Student: The target is a putative Se/S carrier protein-like domain-containing protein from Bacillota.

Target sequence: MKDLKHYVLMPNSAEAMKLYQKMQERGIQSTLAPTPREADHCCGVCILYEDADRKEDIRKIAELNGFKIDCLWDMENKDNPNRNKFC

Starting nanobody, numbered sequentially: QVQLVESGGGLVQAGGSLRLSCAASGFTHPVWRMEWYRQAPGKEREGVAAIYTDGHGTRYADSVKGRFTISRDNAKNTVYLQMNSLKPEDTAVYYCNVIEALSDYELKFYWGQGTQVTVSA

Tutor: Every structure and outcome here is computed, and none is measured.

Student: What does Y105V do to the nanobody?

Tutor: It ranks far lower. Tyr105, in the CDR3 loop, lies against the target's Lys5, Leu48 and Asp79, and hydrogen-bonds to Asp79 and, through the backbone, to Thr31. Valine lacks that reach and the hydroxyl, which may matter here, but the model cannot place this candidate reliably.

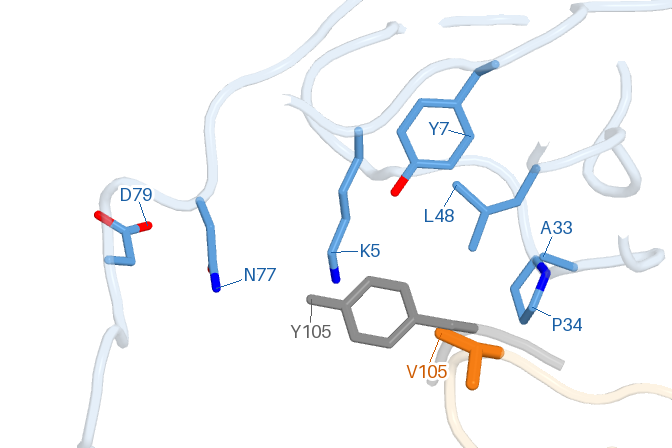
Y105V near the target's Lys5, Leu48 and Asp79, with the old side chain gray, the new one orange and target residues blue. Only one of the repeated predictions is pictured each time, with dashes for its possible hydrogen bonds; a bond that most other predictions lack is treated as absent in the text.

Student: And L107I?

Tutor: This candidate underperforms badly in silico, again without a dependable docking. Leu107 in CDR3 forms a backbone-to-backbone hydrogen bond with the target's Leu32 and nestles against Leu32, Ala33, Pro34 and Val45. Isoleucine is equally hydrophobic, so its different shape may be the trouble in this parent.

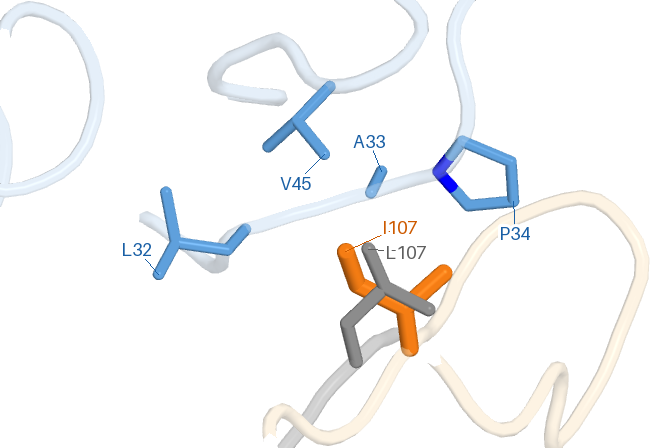
L107I beside the target's Leu32, Ala33, Pro34 and Val45.

Student: What about S103E, L107A and F109H together?

Tutor: They rank far lower, and the binding mode is uncertain. Ser103 only grazes the target's Pro34, but Phe109 covers its Met17, Leu32 and Val45. Shrinking residue 107 while making 109 more polar may strip too much hydrophobic surface, though no swap is isolated.

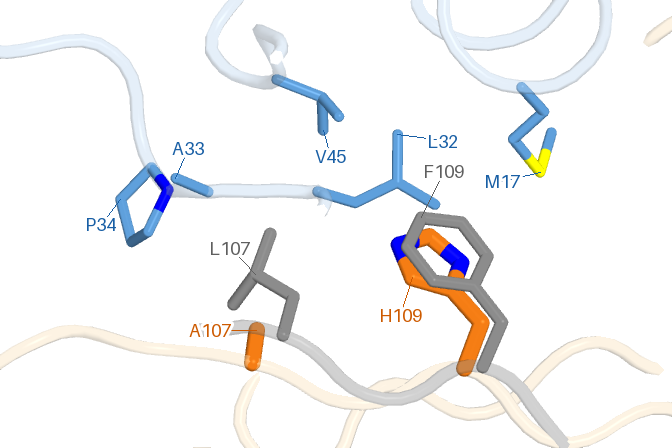
L107A and F109H, laid onto the earlier pose, near the target's Met17, Leu32, Pro34 and Val45.

Student: How do D104S and L107F fare?

Tutor: The pair underperforms by a wide margin, and no trustworthy complex emerges. Asp104 hardly meets the target's Pro34, so I suspect the bulky ring at 107, without being able to separate the two.

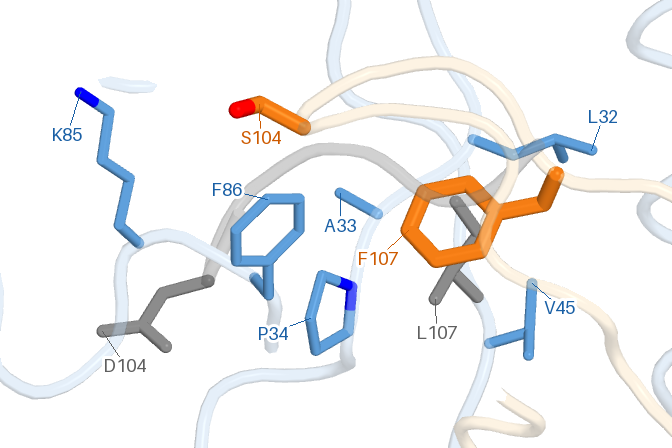
L107F and D104S with the target's Leu32, Ala33, Pro34 and Val45.

Student: Suppose we take D104E with F109V.

Tutor: The ranking is about unchanged, so the starting design remains the parent. Glu104 comes near the target's like-charged Asp79, and Val109 keeps Met17 but loses Leu32 and Val45. New hydrogen bonds may compensate: the binder's Glu35 and Tyr37 reach the target's Ser13, and its His56 reaches Arg37.

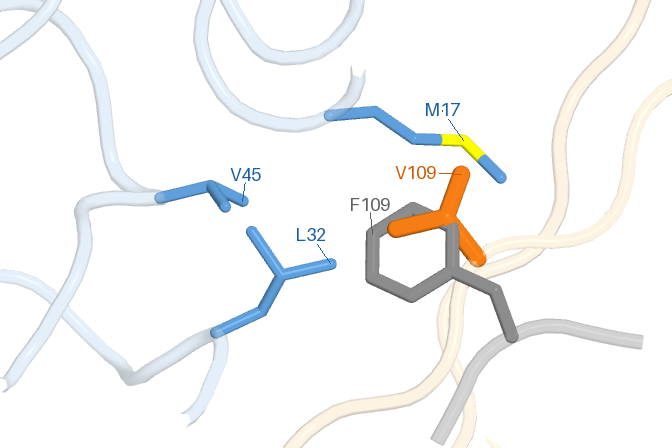
F109V near the target's Met17, Leu32 and Val45.

Student: What happens with Y105A and L107A?

Tutor: This candidate ranks higher and becomes the parent. Both alanines keep their backbone hydrogen bonds, although Ala105 gives up the tyrosine's side-chain contacts and Ala107 rests only on the target's Ala33 and Pro34. The nanobody shifts, and Arg33 in its CDR1 now meets Gly44 and hydrogen-bonds to the backbone of His41 and Cys42. The smaller residues may permit that new seating.

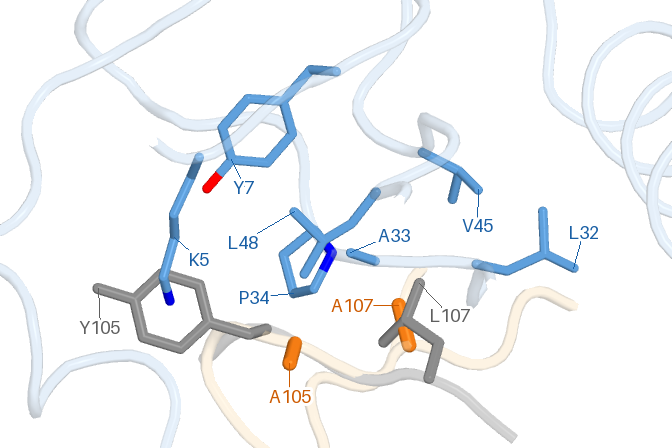
Y105A and L107A near the target's Lys5, Leu32, Ala33, Pro34 and Leu48.

Student: And A107L on this parent?

Tutor: It ranks far lower, with no credible placement. Ala107 fitted against the target's Ala33 and Pro34, and leucine may be too large for the shifted arrangement. This candidate is also the starting design with Y105A alone, so alanine at 105 is tolerated only in the right company.

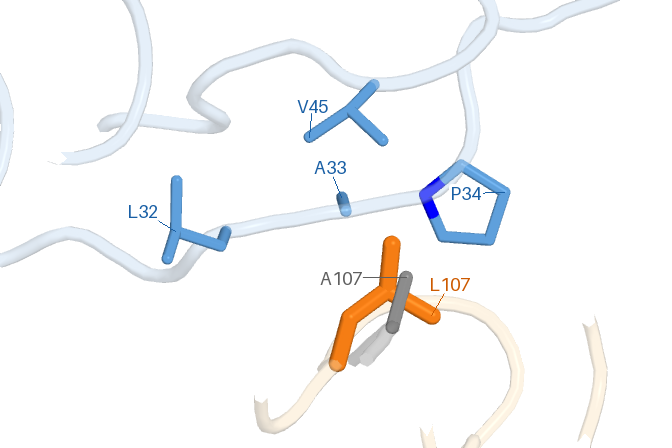
A107L beside the target's Leu32, Ala33, Pro34 and Val45.

Student: What do I99Q and D104M do?

Tutor: They underperform heavily, leaving the docking unresolved. Ile99 in CDR3 sits against the target's Gly44 and Val45, whereas Asp104 just skims Ala33 and Pro34. A polar amide on that nonpolar spot is a plausible cause, though it is not tested alone.

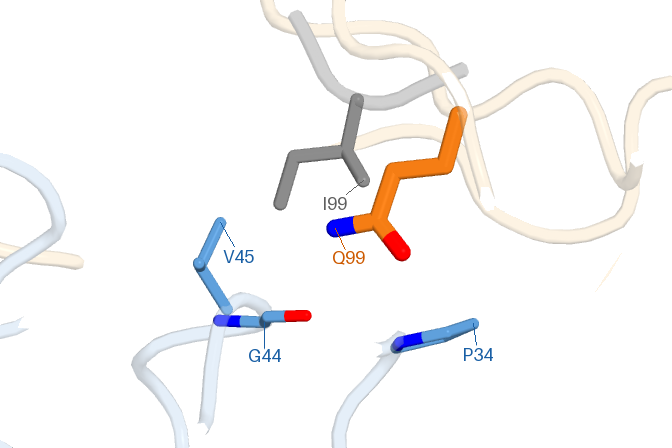
I99Q near the target's Pro34, Gly44 and Val45.

Student: How about S103T with F109A?

Tutor: That ranks lower. Thr103, like serine, scarcely reaches the target's Pro34. Phe109 lay on Ser13, Met17 and Val45, while alanine makes no lasting contact, and the binder's Ile99 loses Gly44. Its Trp111 gains Ser13 and Ala14, apparently too little to make up the difference.

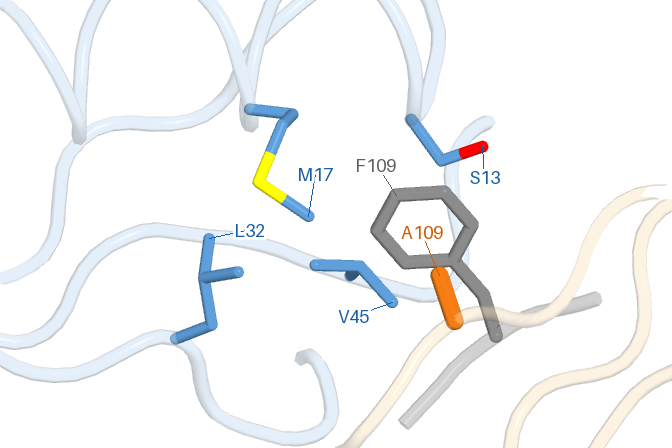
F109A near the target's Ser13, Met17 and Val45.

Student: What comes of A101K, A105Y and F109L?

Tutor: They strongly outperform the parent in silico, and all three are carried forward. Tyr105 regains the target's Lys5, Leu48 and Asp79, hydrogen bond included. Lys101 touches Pro34 as alanine did, and Leu109 keeps phenylalanine's partners. The pose moves: the binder's Glu35 and Tyr37 hydrogen-bond to Ser13, some bonds to the target's loop around His41 go, and its Glu44 nears the like-charged Glu15. The tyrosine is an attractive explanation, but the credit belongs to the set.

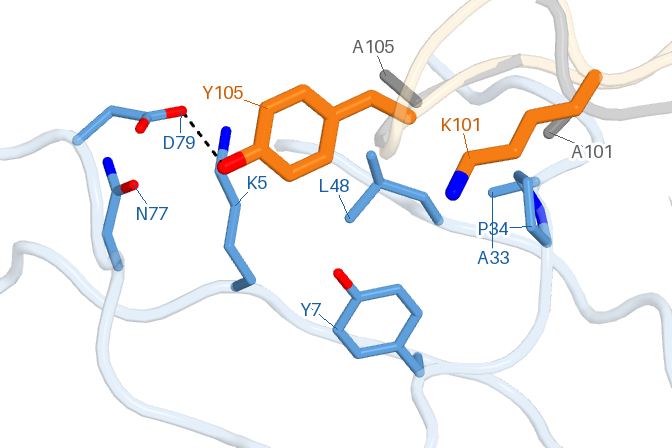
A105Y and A101K near the target's Lys5, Pro34, Leu48 and Asp79.

Student: What does Y52S do, in CDR2?

Tutor: It ranks far lower. Tyr52 only brushes the target's Arg37, His41 and Gly44, and serine has no stable contact. The binder's His56 also loses its hold on Arg37, although Arg59 gains a salt bridge to Asp70. The ring may support its neighbours, but these contacts do not fully explain so large a drop.

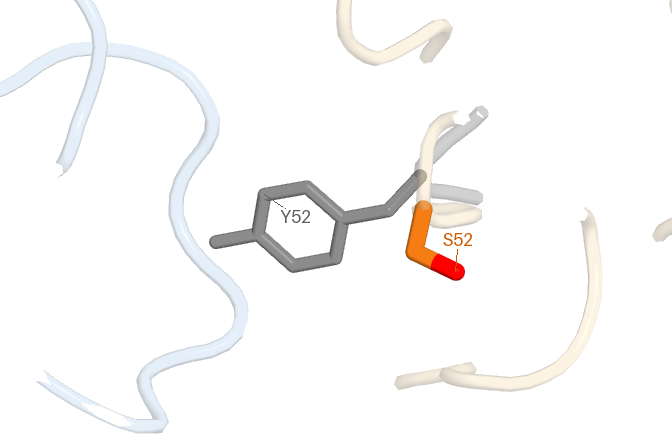
Y52S, with the old binder laid onto the new pose and no target residue close enough to draw.

Student: And Y52D, S103D and A107I?

Tutor: They rank level with the parent, which stays. Asp52 is out of steady contact, Asp103 remains peripheral, and the binder's His56 and Arg33 lose hydrogen bonds. Ile107, however, adds the target's Leu32 and Val45 to alanine's contacts, perhaps offsetting those losses. So isoleucine can fit here, despite its showing in the starting design.

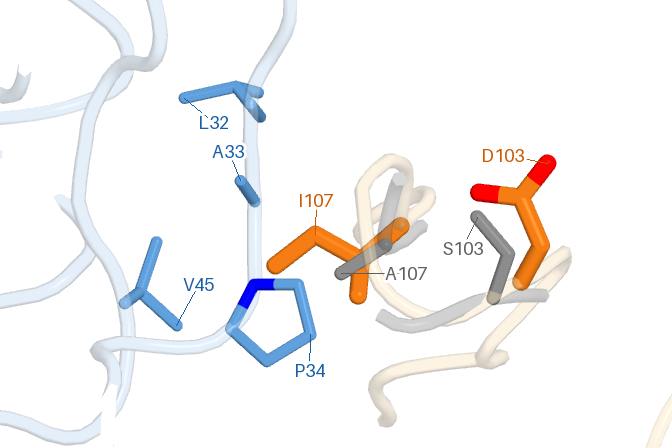
A107I and S103D near the target's Leu32, Ala33, Pro34 and Val45.

Student: What about Y105R with L109M?

Tutor: The candidate underperforms severely. Met109 keeps leucine's contacts. Arg105 retains the target's Thr31 and Leu48 and gains a salt bridge to Glu50, but it loses Asp79 and brings a positive charge close to Lys5. That exchange is the likelier cost, though the swaps come together.

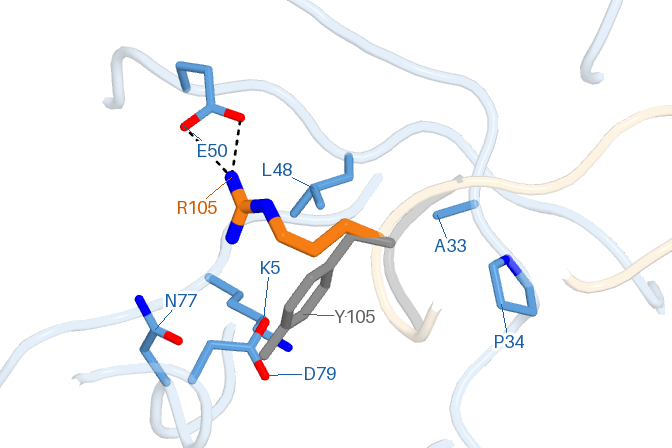
Y105R near the target's Lys5, Leu48, Glu50 and Asp79.

Student: And L109G?

Tutor: Its rank falls a long way. Leucine covered the target's Ser13, Met17 and Val45, whereas glycine leaves Met17 and hardly reaches the others. The pose shifts, and the binder's Glu35 and Tyr37 lose their bonds to Ser13. A side chain at 109 probably helps seat the nanobody against this helix.

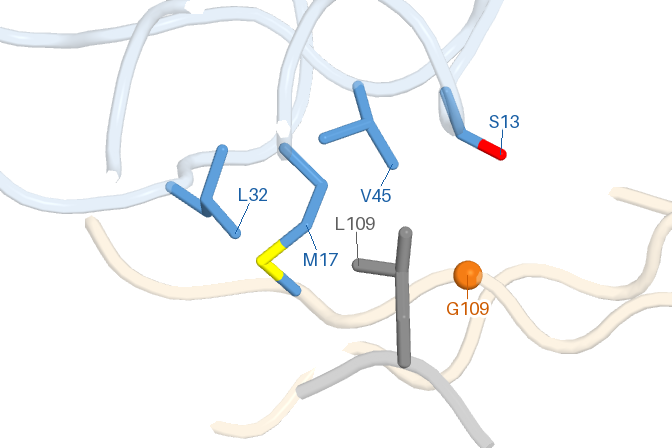
L109G near the target's Ser13, Met17 and Val45.

Student: How do Y52A and L109Y compare with the parent?

Tutor: They rank far lower. Ala52 makes no sustained contact, and the binder's His56 again loses its bond to Arg37. Tyr109 touches only the target's Met17, giving up Ser13 and Val45. Shrinking residue 52 was costly by itself earlier, so Tyr109 cannot be singled out.

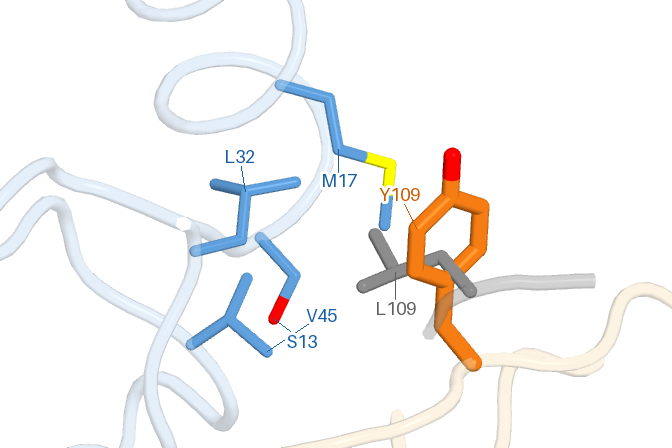
L109Y near the target's Ser13, Met17 and Val45.

Student: What does A107V do?

Tutor: It outperforms the parent and takes its place. Valine keeps the backbone bond to the target's Leu32 and the contacts with Ala33 and Pro34, and it adds nonpolar contact with Leu32 and Val45. The binder's Glu106 also settles against Thr31, while Arg33 loses its bond to Cys42. A compact branched side chain, well suited to strand-like backbone, seems to fill this patch without crowding it.

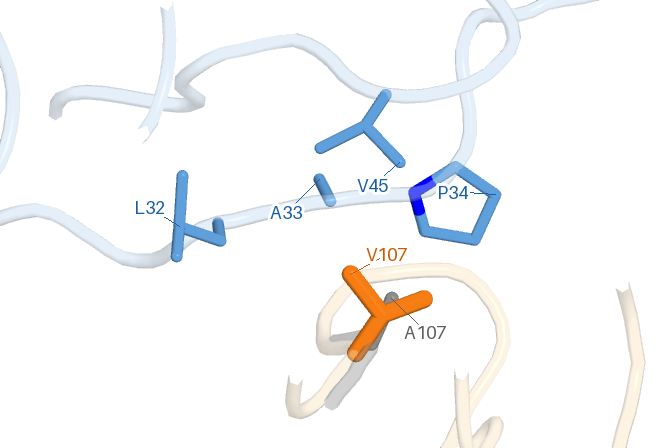
A107V beside the target's Leu32, Ala33, Pro34 and Val45.

Student: What about N97S, D104Y and E106F?

Tutor: Together they rank far lower. Ser97 loses asparagine's faint contact with the target's Ser13, Tyr104 merely grazes Pro34 and Lys78, and Phe106 lies on Thr31 as glutamate did. The binder's Leu109 slips off Val45, but such modest changes do not account for the size of the fall.

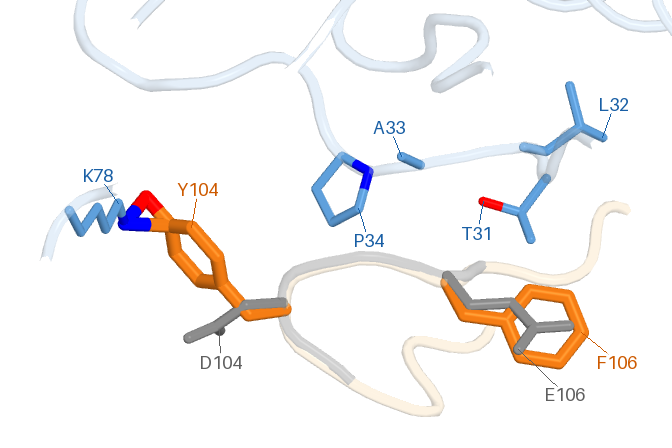
E106F and D104Y near the target's Thr31, Pro34 and Lys78.

Student: And D104L with L109V?

Tutor: The pair underperforms, so the parent stays. Leu104 makes only glancing contact with the target's Pro34 and Asp79, while Val109 keeps Met17 and loses Ser13 and Val45. Shorter reach may matter, though valine was tolerated alongside D104E in the starting design.

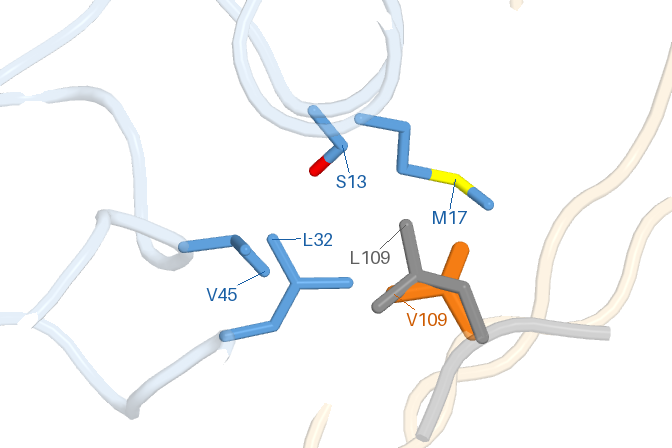
L109V near the target's Ser13, Met17 and Val45.

Student: Which design is best overall?

Tutor: The one that takes up A107V. It differs from the start by A101K, L107V and F109L, ranks far higher, and has a confidently predicted interface.

Its sequence: QVQLVESGGGLVQAGGSLRLSCAASGFTHPVWRMEWYRQAPGKEREGVAAIYTDGHGTRYADSVKGRFTISRDNAKNTVYLQMNSLKPEDTAVYYCNVIEKLSDYEVKLYWGQGTQVTVSA

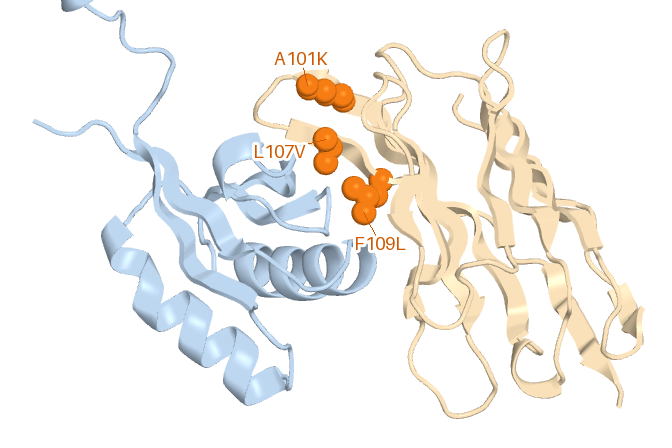
The final complex, with the target pale blue, the binder pale orange and side chains that differ from the start as orange spheres.

Student: So what does this target want from a binder?

Tutor: The predictions favor a CDR3 that makes backbone hydrogen bonds to the target's Thr31 and Leu32 and covers the nonpolar surface nearby. On the binder, they favor tyrosine at 105, spanning Lys5, Leu48 and Asp79; compact valine at 107, against Leu32, Ala33, Pro34 and Val45; and a hydrophobic residue such as leucine at 109, reaching Ser13, Met17 and Val45.

Around that core, the best design keeps Ile99 on the target's Val45, Trp32 and Lys101 on Pro34, and Tyr52 in CDR2. Its Glu35 and Tyr37 hydrogen-bond to Ser13, Glu44 pairs with Lys18, and Asp54 and His56 hold Arg37.

The predictions disfavor very small residues at 109 and serine at 52. Less certainly, since these come with other swaps, they disfavor a ring at 107, glutamine at 99 and arginine at 105. Above all, they favor choosing 105 and 107 together, because a side chain that suits one parent can unsettle another.